# Exploring an antibody interface on a UPF0102 protein

The target was the UPF0102 protein SAMN02745118_01398 from Halanaerobiales: MMLSKQELGRLGEKLASKYLLKKEYQIIEQNYRCRLGEIDIIAYKDNYFIFVEVKAKQNQNFGLPQEEVDFRKQQKIQQVARYYISQNPDLNVDFRFDVIAILYQGDDDYQLSHLRNAFSVV

The starting binder was an antibody Fv: VH: QVQLVQSGAEVKKPGASVKVSCKASGYTFKAFGIHWVRQAPGQGLEWMGYIFIEIGYTKYNEKFKGKATMTSDTSASTAYMELSSLRSDDTAVYYCARTEAYSYFFAYWGQGTTVTVSS VL: DIVMTQSPSTLSASVGDRVTITCKASQSRFGDIAWYQQKPGKAPKLLISDGTDLQSGVPSRFSGSGSGTEFTLTISSLQPDDFATYFCQQYEDSISTFGQGTKLEIK

Predicted complex (target, then binder):
Amino acid sequence: MMLSKQELGRLGEKLASKYLLKKEYQIIEQNYRCRLGEIDIIAYKDNYFIFVEVKAKQNQNFGLPQEEVDFRKQQKIQQVARYYISQNPDLNVDFRFDVIAILYQGDDDYQLSHLRNAFSVV
Amino acid sequence: QVQLVQSGAEVKKPGASVKVSCKASGYTFKAFGIHWVRQAPGQGLEWMGYIFIEIGYTKYNEKFKGKATMTSDTSASTAYMELSSLRSDDTAVYYCARTEAYSYFFAYWGQGTTVTVSS
Amino acid sequence: DIVMTQSPSTLSASVGDRVTITCKASQSRFGDIAWYQQKPGKAPKLLISDGTDLQSGVPSRFSGSGSGTEFTLTISSLQPDDFATYFCQQYEDSISTFGQGTKLEIK
Repeated sequence: MMLSKQELGRLGEKLASKYLLKKEYQIIEQNYRCRLGEIDIIAYKDNYFIFVEVKAKQNQNFGLPQEEVDFRKQQKIQQVARYYISQNPDLNVDFRFDVIAILYQGDDDYQLSHLRNAFSVV
Repeated sequence: QVQLVQSGAEVKKPGASVKVSCKASGYTFKAFGIHWVRQAPGQGLEWMGYIFIEIGYTKYNEKFKGKATMTSDTSASTAYMELSSLRSDDTAVYYCARTEAYSYFFAYWGQGTTVTVSS
Repeated sequence: DIVMTQSPSTLSASVGDRVTITCKASQSRFGDIAWYQQKPGKAPKLLISDGTDLQSGVPSRFSGSGSGTEFTLTISSLQPDDFATYFCQQYEDSISTFGQGTKLEIK
């Protein structure tokens, strides 16, 4: 049975956060929002704050979602990340942007890829 | 084995402050967060927030912003929660807790610290 | 904000009874639900994680089920040690929300 677009997004974020926890990341924020936009997951590992974009598709689409984030989306994520950083001035950490792509195939079957440093900090 | 041992009961007057400690053992202290949960007399459990130890990052339930301050001392493997400007409705048992490694449920709990605020 | 509502608030039962405690979420959840047992003067004890996963050392008479907005804890044959207060918790996101509790009393 196909999930709605909203359900697929929630499932993708759940699977991504479970994956990150299993890889010994700490989940700092989920669904962070400000007036500039939103970030799906903010995570921490090895002195990095990692801003994660989650992309999910259902099995009606062959292969994983493209890991590329278009330039306008990159700019929005970067703006939100800079705002988040400005609200936490005592943090002395590095920053990066990651993409987690998920292909949901139903009945607990899915594929996941994690692209580290998917686009530059500007 | 993971253990969380809390400081003893406190009796305070309105307007005072209290600082509850939570000493951790049996795991790498800085690798996890410490959560704080309140239970008023005869009431349910209420999540207050957490501190992620490695970098001192804190996140508070909005209800407790300005009331609670969460800190830690990594060298002592101890987390702290301070309540300011105490009122009688701050009377409660305060627990520290730690999550399981791969999820957000609380596998490990301190024994609780009773804070009583009375005139 | 997700509100977890437990029912009943108090449940009277006898040893050997099958009891069911319900927790309703204000919005649909994917089953990130935990159940805790708490005895007077003690910290909560984790019984069940992820809706159905029984914790080590917890008797098999405890089980969890449910989906969407409704989740249940079942005790198949109540024992004297089971009289306590029970809490549910949702944790699908990083913000944890507890139900208000169900007190299970001896009849």

The site spanned two kinds of surface. A target helix presented the positively charged R10, K14 and K18 to the light chain. Nearby, strand residues Q26 to Q30, Y44 and F49 formed a partly hydrophobic patch, mostly facing the heavy chain.

All structures and changes in binding described here were computed, not measured. Numbering runs sequentially along each chain. Binder residues are labelled heavy-chain or light-chain, and unlabelled residues belong to the target. Each variant was built from and compared with the reference, meaning the best design up to that point.

## Along the target helix

The first variant combined heavy-chain S103G with light-chain F30Y. The serine had only grazed K18 and L21, while the phenylalanine lay against E7, R10, L11 and K14, its backbone hydrogen bonded to K14. The pair was predicted to be highly unfavorable for binding and was dropped. The antibody could no longer be placed on the target with confidence. A more flexible loop or a poorly accommodated hydroxyl might have been responsible, but the two effects could not be separated.

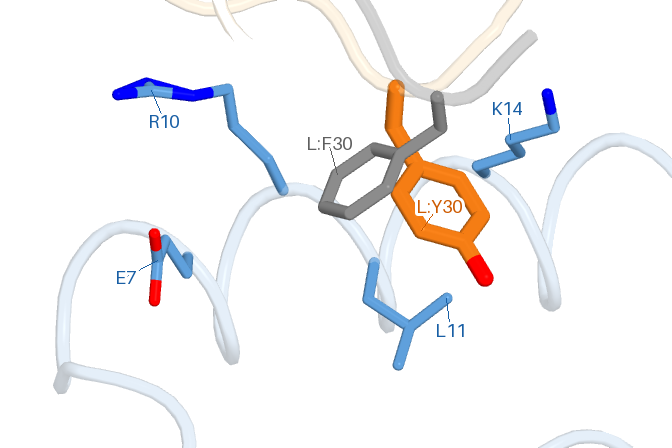
Light-chain F30Y, with the old side chain in gray, the new one in orange and target residues E7, R10, L11 and K14 in blue. These views use one predicted model apiece and draw its polar contacts as dashes; some don't hold up in repeat predictions, and the text doesn't count them.

Light-chain F30D replaced the same helix-facing ring, this time with no accompanying change. Predicted affinity worsened sharply, and the starting design remained the reference. Again, no reliable binding arrangement emerged. Aspartate might seem a natural partner for R10 and K14, but arginine and lysine also have long hydrocarbon stems, and covering those along with L11 probably mattered more than adding a charge.

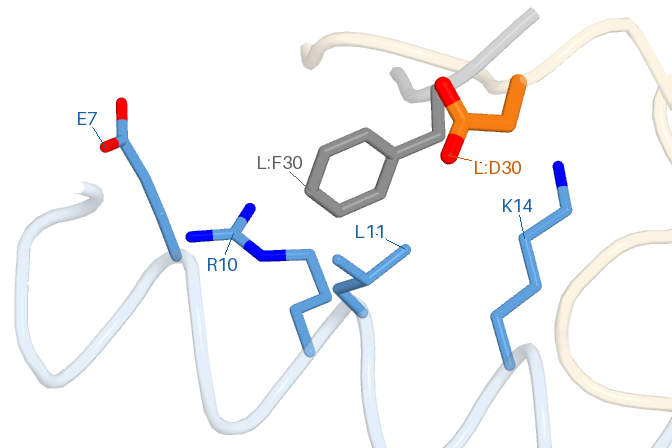
Light-chain F30D beside target residues E7, R10, L11 and K14.

Heavy-chain Y102R replaced a tyrosine resting on L21 and K22. The variant was predicted to be on par with the reference and was not kept. Arginine only brushed those residues, suggesting that the tyrosine's packing had contributed little.

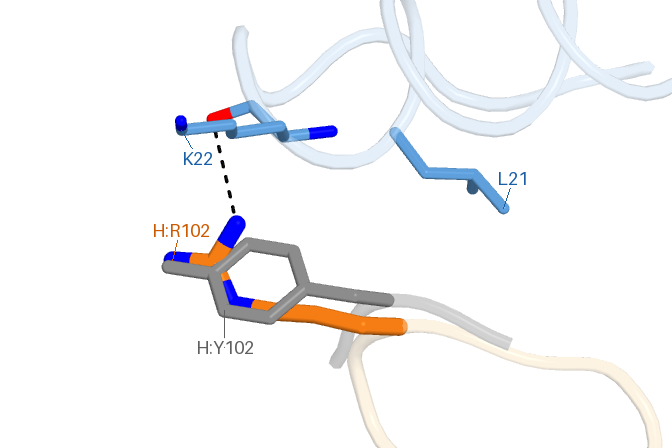
Heavy-chain Y102R beside target residues L21 and K22.

## Across the strand from I27 to Q30

Light-chain S94M changed a residue whose backbone formed a hydrogen bond to Q30. With this replacement, the binder was expected to bind better, and it became the reference. The backbone bond survived, while heavy-chain Y104 lost its contact with I27 and its hydrogen bond to Q30. Methionine offers more nonpolar surface, which may have suited the strand, but these contact changes did not explain the gain.

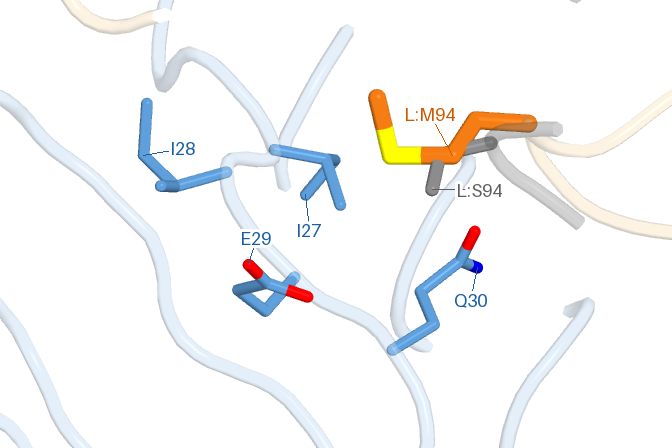
Light-chain S94M with target residues I27, I28, E29 and Q30.

Next came heavy-chain Y50L with heavy-chain Y57M. In the reference, the first tyrosine hydrogen bonded to the backbone of I27. The second lay against I28, E29 and Y84, with hydrogen bonds to E29 and Y84. The binder bearing both replacements outperformed the reference in the prediction and took its place.

The leucine made no lasting target contact, but the methionine settled against I28, F49 and L91. Its neighbors shifted too: heavy-chain F52 traded Q26 and Y44 for I27, heavy-chain I55 reached I28, light-chain M94 reached E29, and heavy-chain E54 lost its hydrogen bond to Y44. A flexible, nonpolar side chain plausibly fitted this hydrophobic patch well enough to outweigh the lost hydrogen bonds, although neither replacement was tested alone.

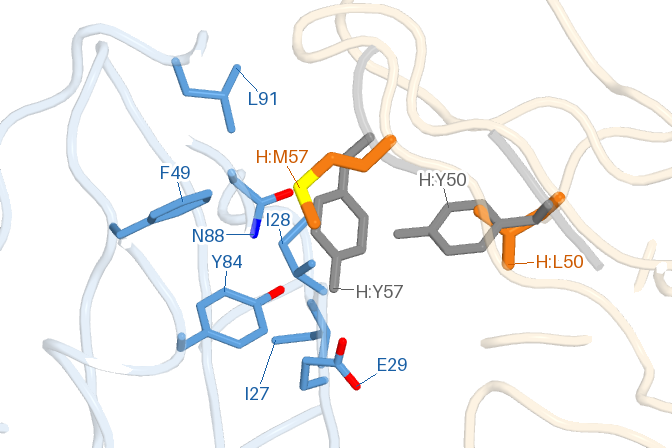
Heavy-chain Y57M and Y50L with target residues I27, I28, E29, F49, Y84, N88 and L91.

Heavy-chain Y104L altered a tyrosine that now leaned on L21. Predicted binding held steady, and the reference stayed. Leucine kept the L21 contact, so an aromatic ring seemed unnecessary there. Changes elsewhere may have balanced out: among them, heavy-chain E54 regained its bond to Y44, while light-chain D32 lost its salt bridge with K18.

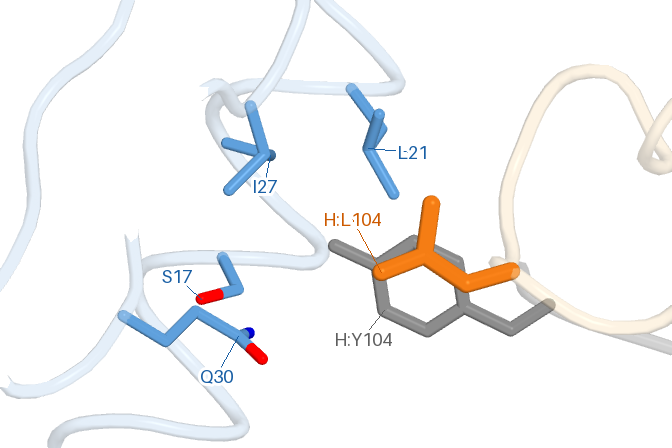
Heavy-chain Y104L with target residues S17, L21, I27 and Q30.

Heavy-chain M57Y was then paired with heavy-chain E100L. The methionine had touched I28, F49 and L91, whereas the glutamate had no consistent target partner. The combination was computed to be unfavorable for binding and was set aside. The restored tyrosine touched I28, Y84 and N88 and hydrogen bonded to E29 and Y84, but did not reach F49 or L91. Heavy-chain I55 also lost I28. Poorer hydrophobic packing was a plausible cause, though the new leucine could have affected its own loop without engaging the target.

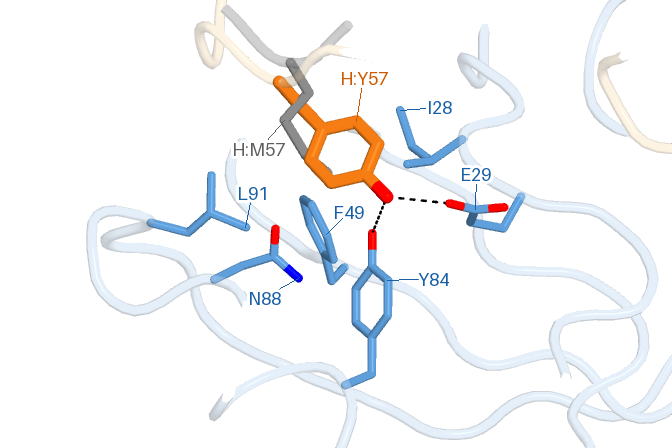
Heavy-chain M57Y with target residues I28, E29, F49, Y84, N88 and L91.

Heavy-chain I55V shortened a side chain that met I28, Y44 and F49. Modelled affinity was maintained, and the reference was unchanged. Valine retained only Y44. The lost reach may have mattered little because heavy-chain M57 also covered I28 and F49.

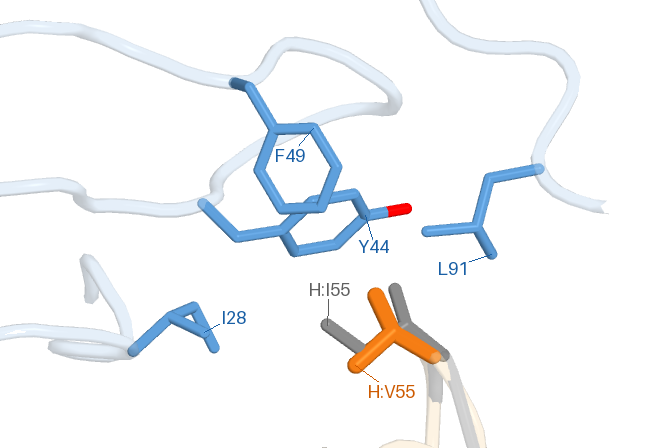
Heavy-chain I55V with target residues I28, Y44, F49 and L91.

## Around K18, L21 and K22

Heavy-chain F32Y and heavy-chain S103N changed two peripheral residues, the first skimming Q26 and the second K18 and L21. This variant was predicted to be about as good a binder as the reference and was not adopted. The tyrosine found no steady partner, while the asparagine lay against K18 and hydrogen bonded to it. An exposed hydrogen bond often just replaces one with water, which might explain the lack of a net gain.

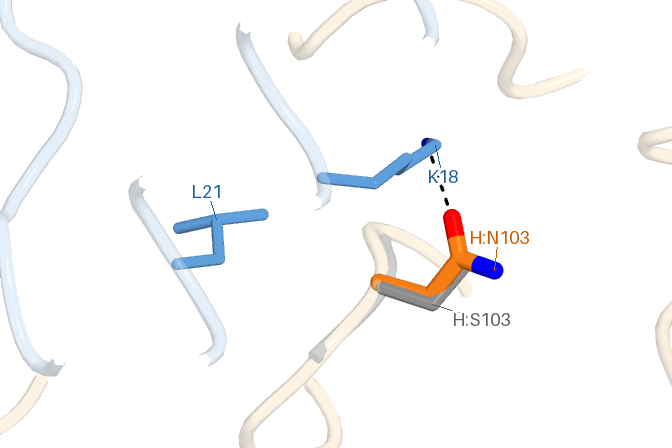
Heavy-chain S103N beside target residues K18 and L21.

Another variant brought heavy-chain Y102R and heavy-chain Y104L together. In this reference, the first tyrosine made only glancing contact with K18 and L21, and the second rested on L21. With both replaced, the binder was expected to bind equally well, so the reference stood. Arginine lay along K22 and leucine preserved the L21 contact. Both positions appeared tolerant, as they had individually.

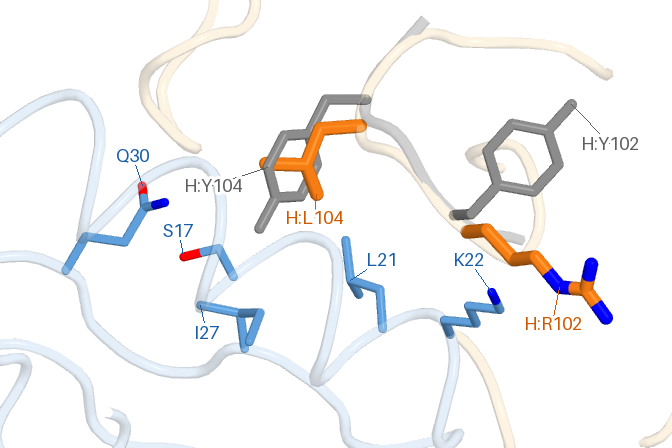
Heavy-chain Y104L and Y102R with target residues S17, L21, K22, I27 and Q30.

Heavy-chain Y102R was also tried alone on this reference, replacing the ring that grazed K18 and L21. In the prediction, the variant performed like the reference, and it was not carried forward. Arginine touched K22 but also brought its positive charge close to the lysine's. Packing and repulsion may have cancelled, or both may have been weak.

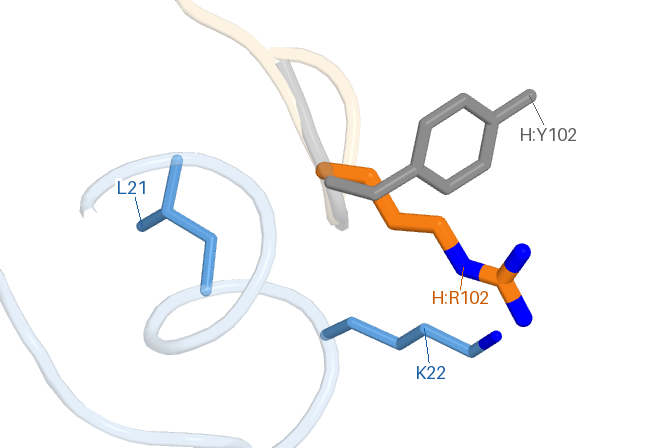
Heavy-chain Y102R with target residues L21 and K22.

## Around Q26 and I28, and across to R10

Heavy-chain F52Y came with heavy-chain E54D. The phenylalanine had covered I27 and I28, and the glutamate had rested against Y44. Computed binding was steady, and neither replacement was kept. Tyrosine preserved the ring's contacts, added Q26 and hydrogen bonded to the backbone of I27, while aspartate touched and hydrogen bonded to Y44. However, heavy-chain I55 lost I28 and light-chain M94 lost E29, so the polar gains may have been offset by looser packing.

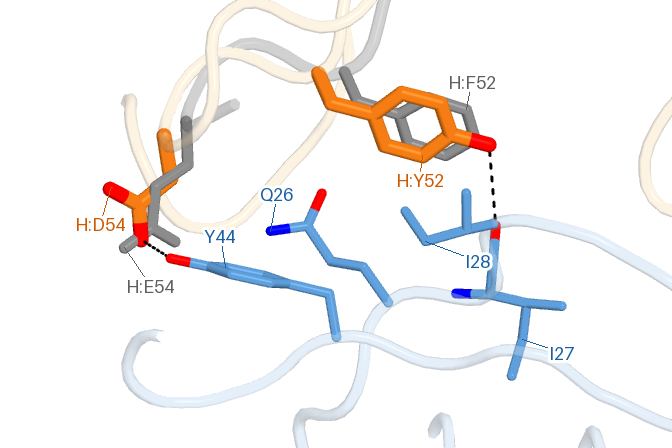
Heavy-chain F52Y and E54D with target residues Q26, I27, I28 and Y44.

Heavy-chain G33M was combined with heavy-chain M57Y. The glycine had no regular target contact, and the methionine sat on I28, F49 and L91. The pair was predicted to be strongly unfavorable for binding and was discarded.

The new heavy-chain M33 scarcely reached I27. The tyrosine touched I28 and E29 and bonded to E29, but gave up F49 and L91. Nearby, heavy-chain F52 shifted off I27 and heavy-chain I55 off I28. Both variants that restored this tyrosine had lost ground, hinting at a preference for methionine. Each carried a second replacement, though, and here the bulk added in place of glycine could have displaced neighboring loops.

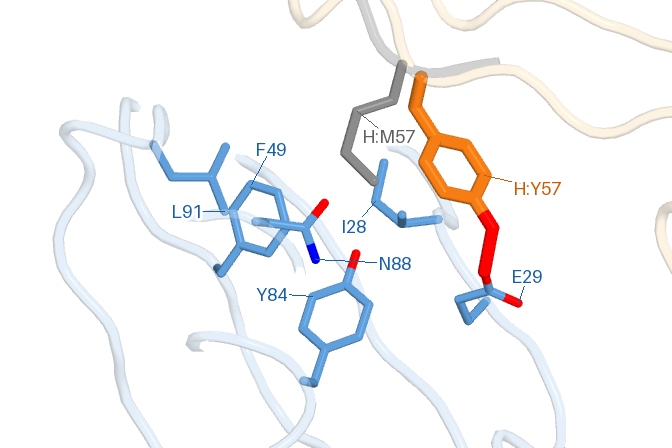
Heavy-chain M57Y beside target residues I28, E29, F49, Y84, N88 and L91.

Heavy-chain F32M replaced the ring that lightly touched Q26. Predicted affinity was maintained, leaving the reference in place. Methionine made no persistent target contact, much like the earlier tyrosine, so this position probably contributed little directly.

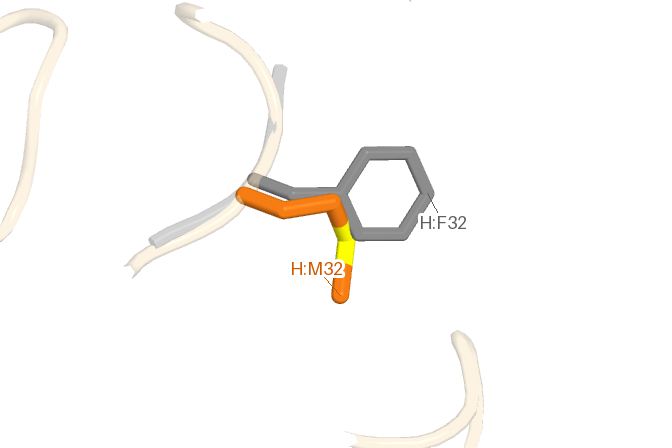
Heavy-chain F32M, with no target residue close enough to be drawn.

Heavy-chain F52D put an aspartate in place of the ring over I27 and I28. The variant was predicted to be a far poorer binder than the reference and was dropped. Aspartate only grazed Q26 and I28. The effects extended to R10, which lost its backbone hydrogen bond from light-chain S28 and its salt bridge with light-chain E92. A small, charged group probably could not cover the isoleucines as phenylalanine or tyrosine had, and the whole antibody may have shifted.

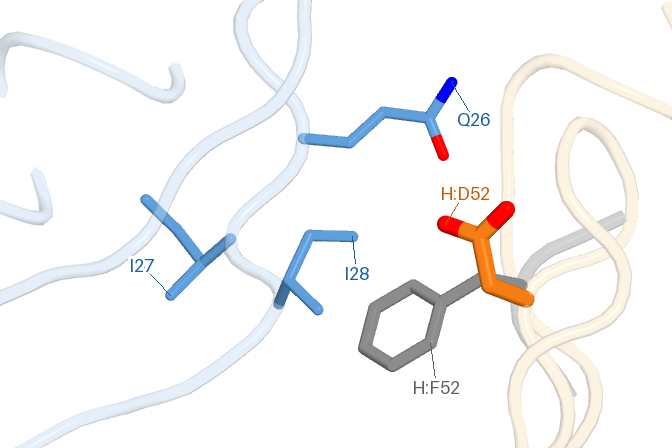
Heavy-chain F52D with target residues Q26, I27 and I28.

Heavy-chain K30R was paired with light-chain R29V. The lysine's backbone had hydrogen bonded to Q26, and the light-chain arginine had sat near the similarly charged R10. Predicted binding was lower, and the reference was retained. Heavy-chain R30 lost the hydrogen bond and only brushed Q26, light-chain V29 just reached K14, and light-chain Q27 gained contact with R10. The lost bond or a change in loop shape may have outweighed any relief from repulsion, but neither replacement could be singled out.

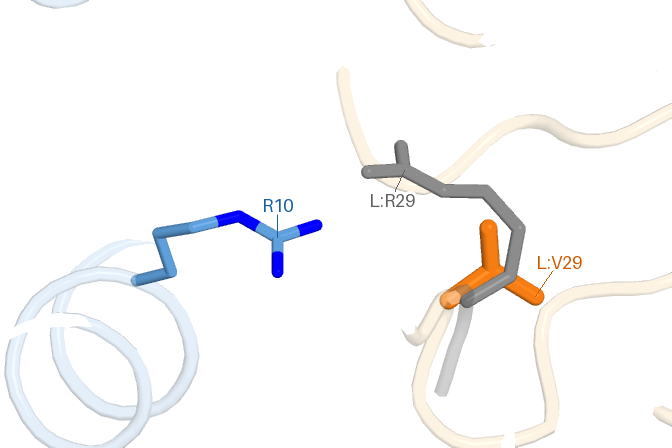
Light-chain R29V beside target residue R10.

## The whole interface

The best design carried light-chain S94M, heavy-chain Y50L and heavy-chain Y57M: VH: QVQLVQSGAEVKKPGASVKVSCKASGYTFKAFGIHWVRQAPGQGLEWMGLIFIEIGMTKYNEKFKGKATMTSDTSASTAYMELSSLRSDDTAVYYCARTEAYSYFFAYWGQGTTVTVSS VL: DIVMTQSPSTLSASVGDRVTITCKASQSRFGDIAWYQQKPGKAPKLLISDGTDLQSGVPSRFSGSGSGTEFTLTISSLQPDDFATYFCQQYEDMISTFGQGTKLEIK

It was predicted to bind far better than the starting design, and its interface was modelled with confidence.

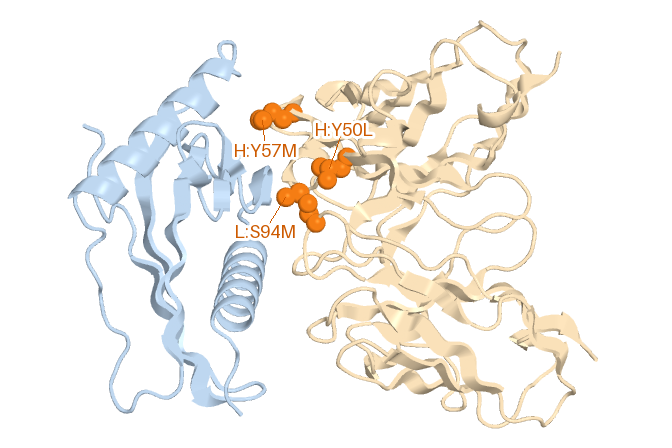
The final complex, with the target in pale blue, the binder in pale orange and the side chains that differ from the start as orange spheres.

Over the target's strands, the predictions favored hydrophobic coverage. That meant an aromatic ring at heavy-chain position 52 against I27 and I28, and light-chain M94, which in the final design lay along I27 to Q30 with its backbone bonded to Q30. It also meant heavy-chain M57 reaching I28, F49 and L91, a choice supported together with heavy-chain L50. Isoleucine or valine served at heavy-chain position 55.

On the helix, the predictions favored keeping light-chain F30 against E7, R10, L11 and K14. The best design also retained salt bridges from light-chain D32 to K14 and K18, light-chain E92 to R10, and heavy-chain K59 to E29 on the strand, although no variant tested these directly. Heavy-chain positions 32, 102 and 104 tolerated the replacements tried.

The clearest thing to avoid was aspartate in place of the ring at light-chain position 30 or heavy-chain position 52. Extra hydrogen bonds did not reliably improve predicted binding. Overall, the predictions favored a binder that covered the target's nonpolar surfaces, with complementary charges around them.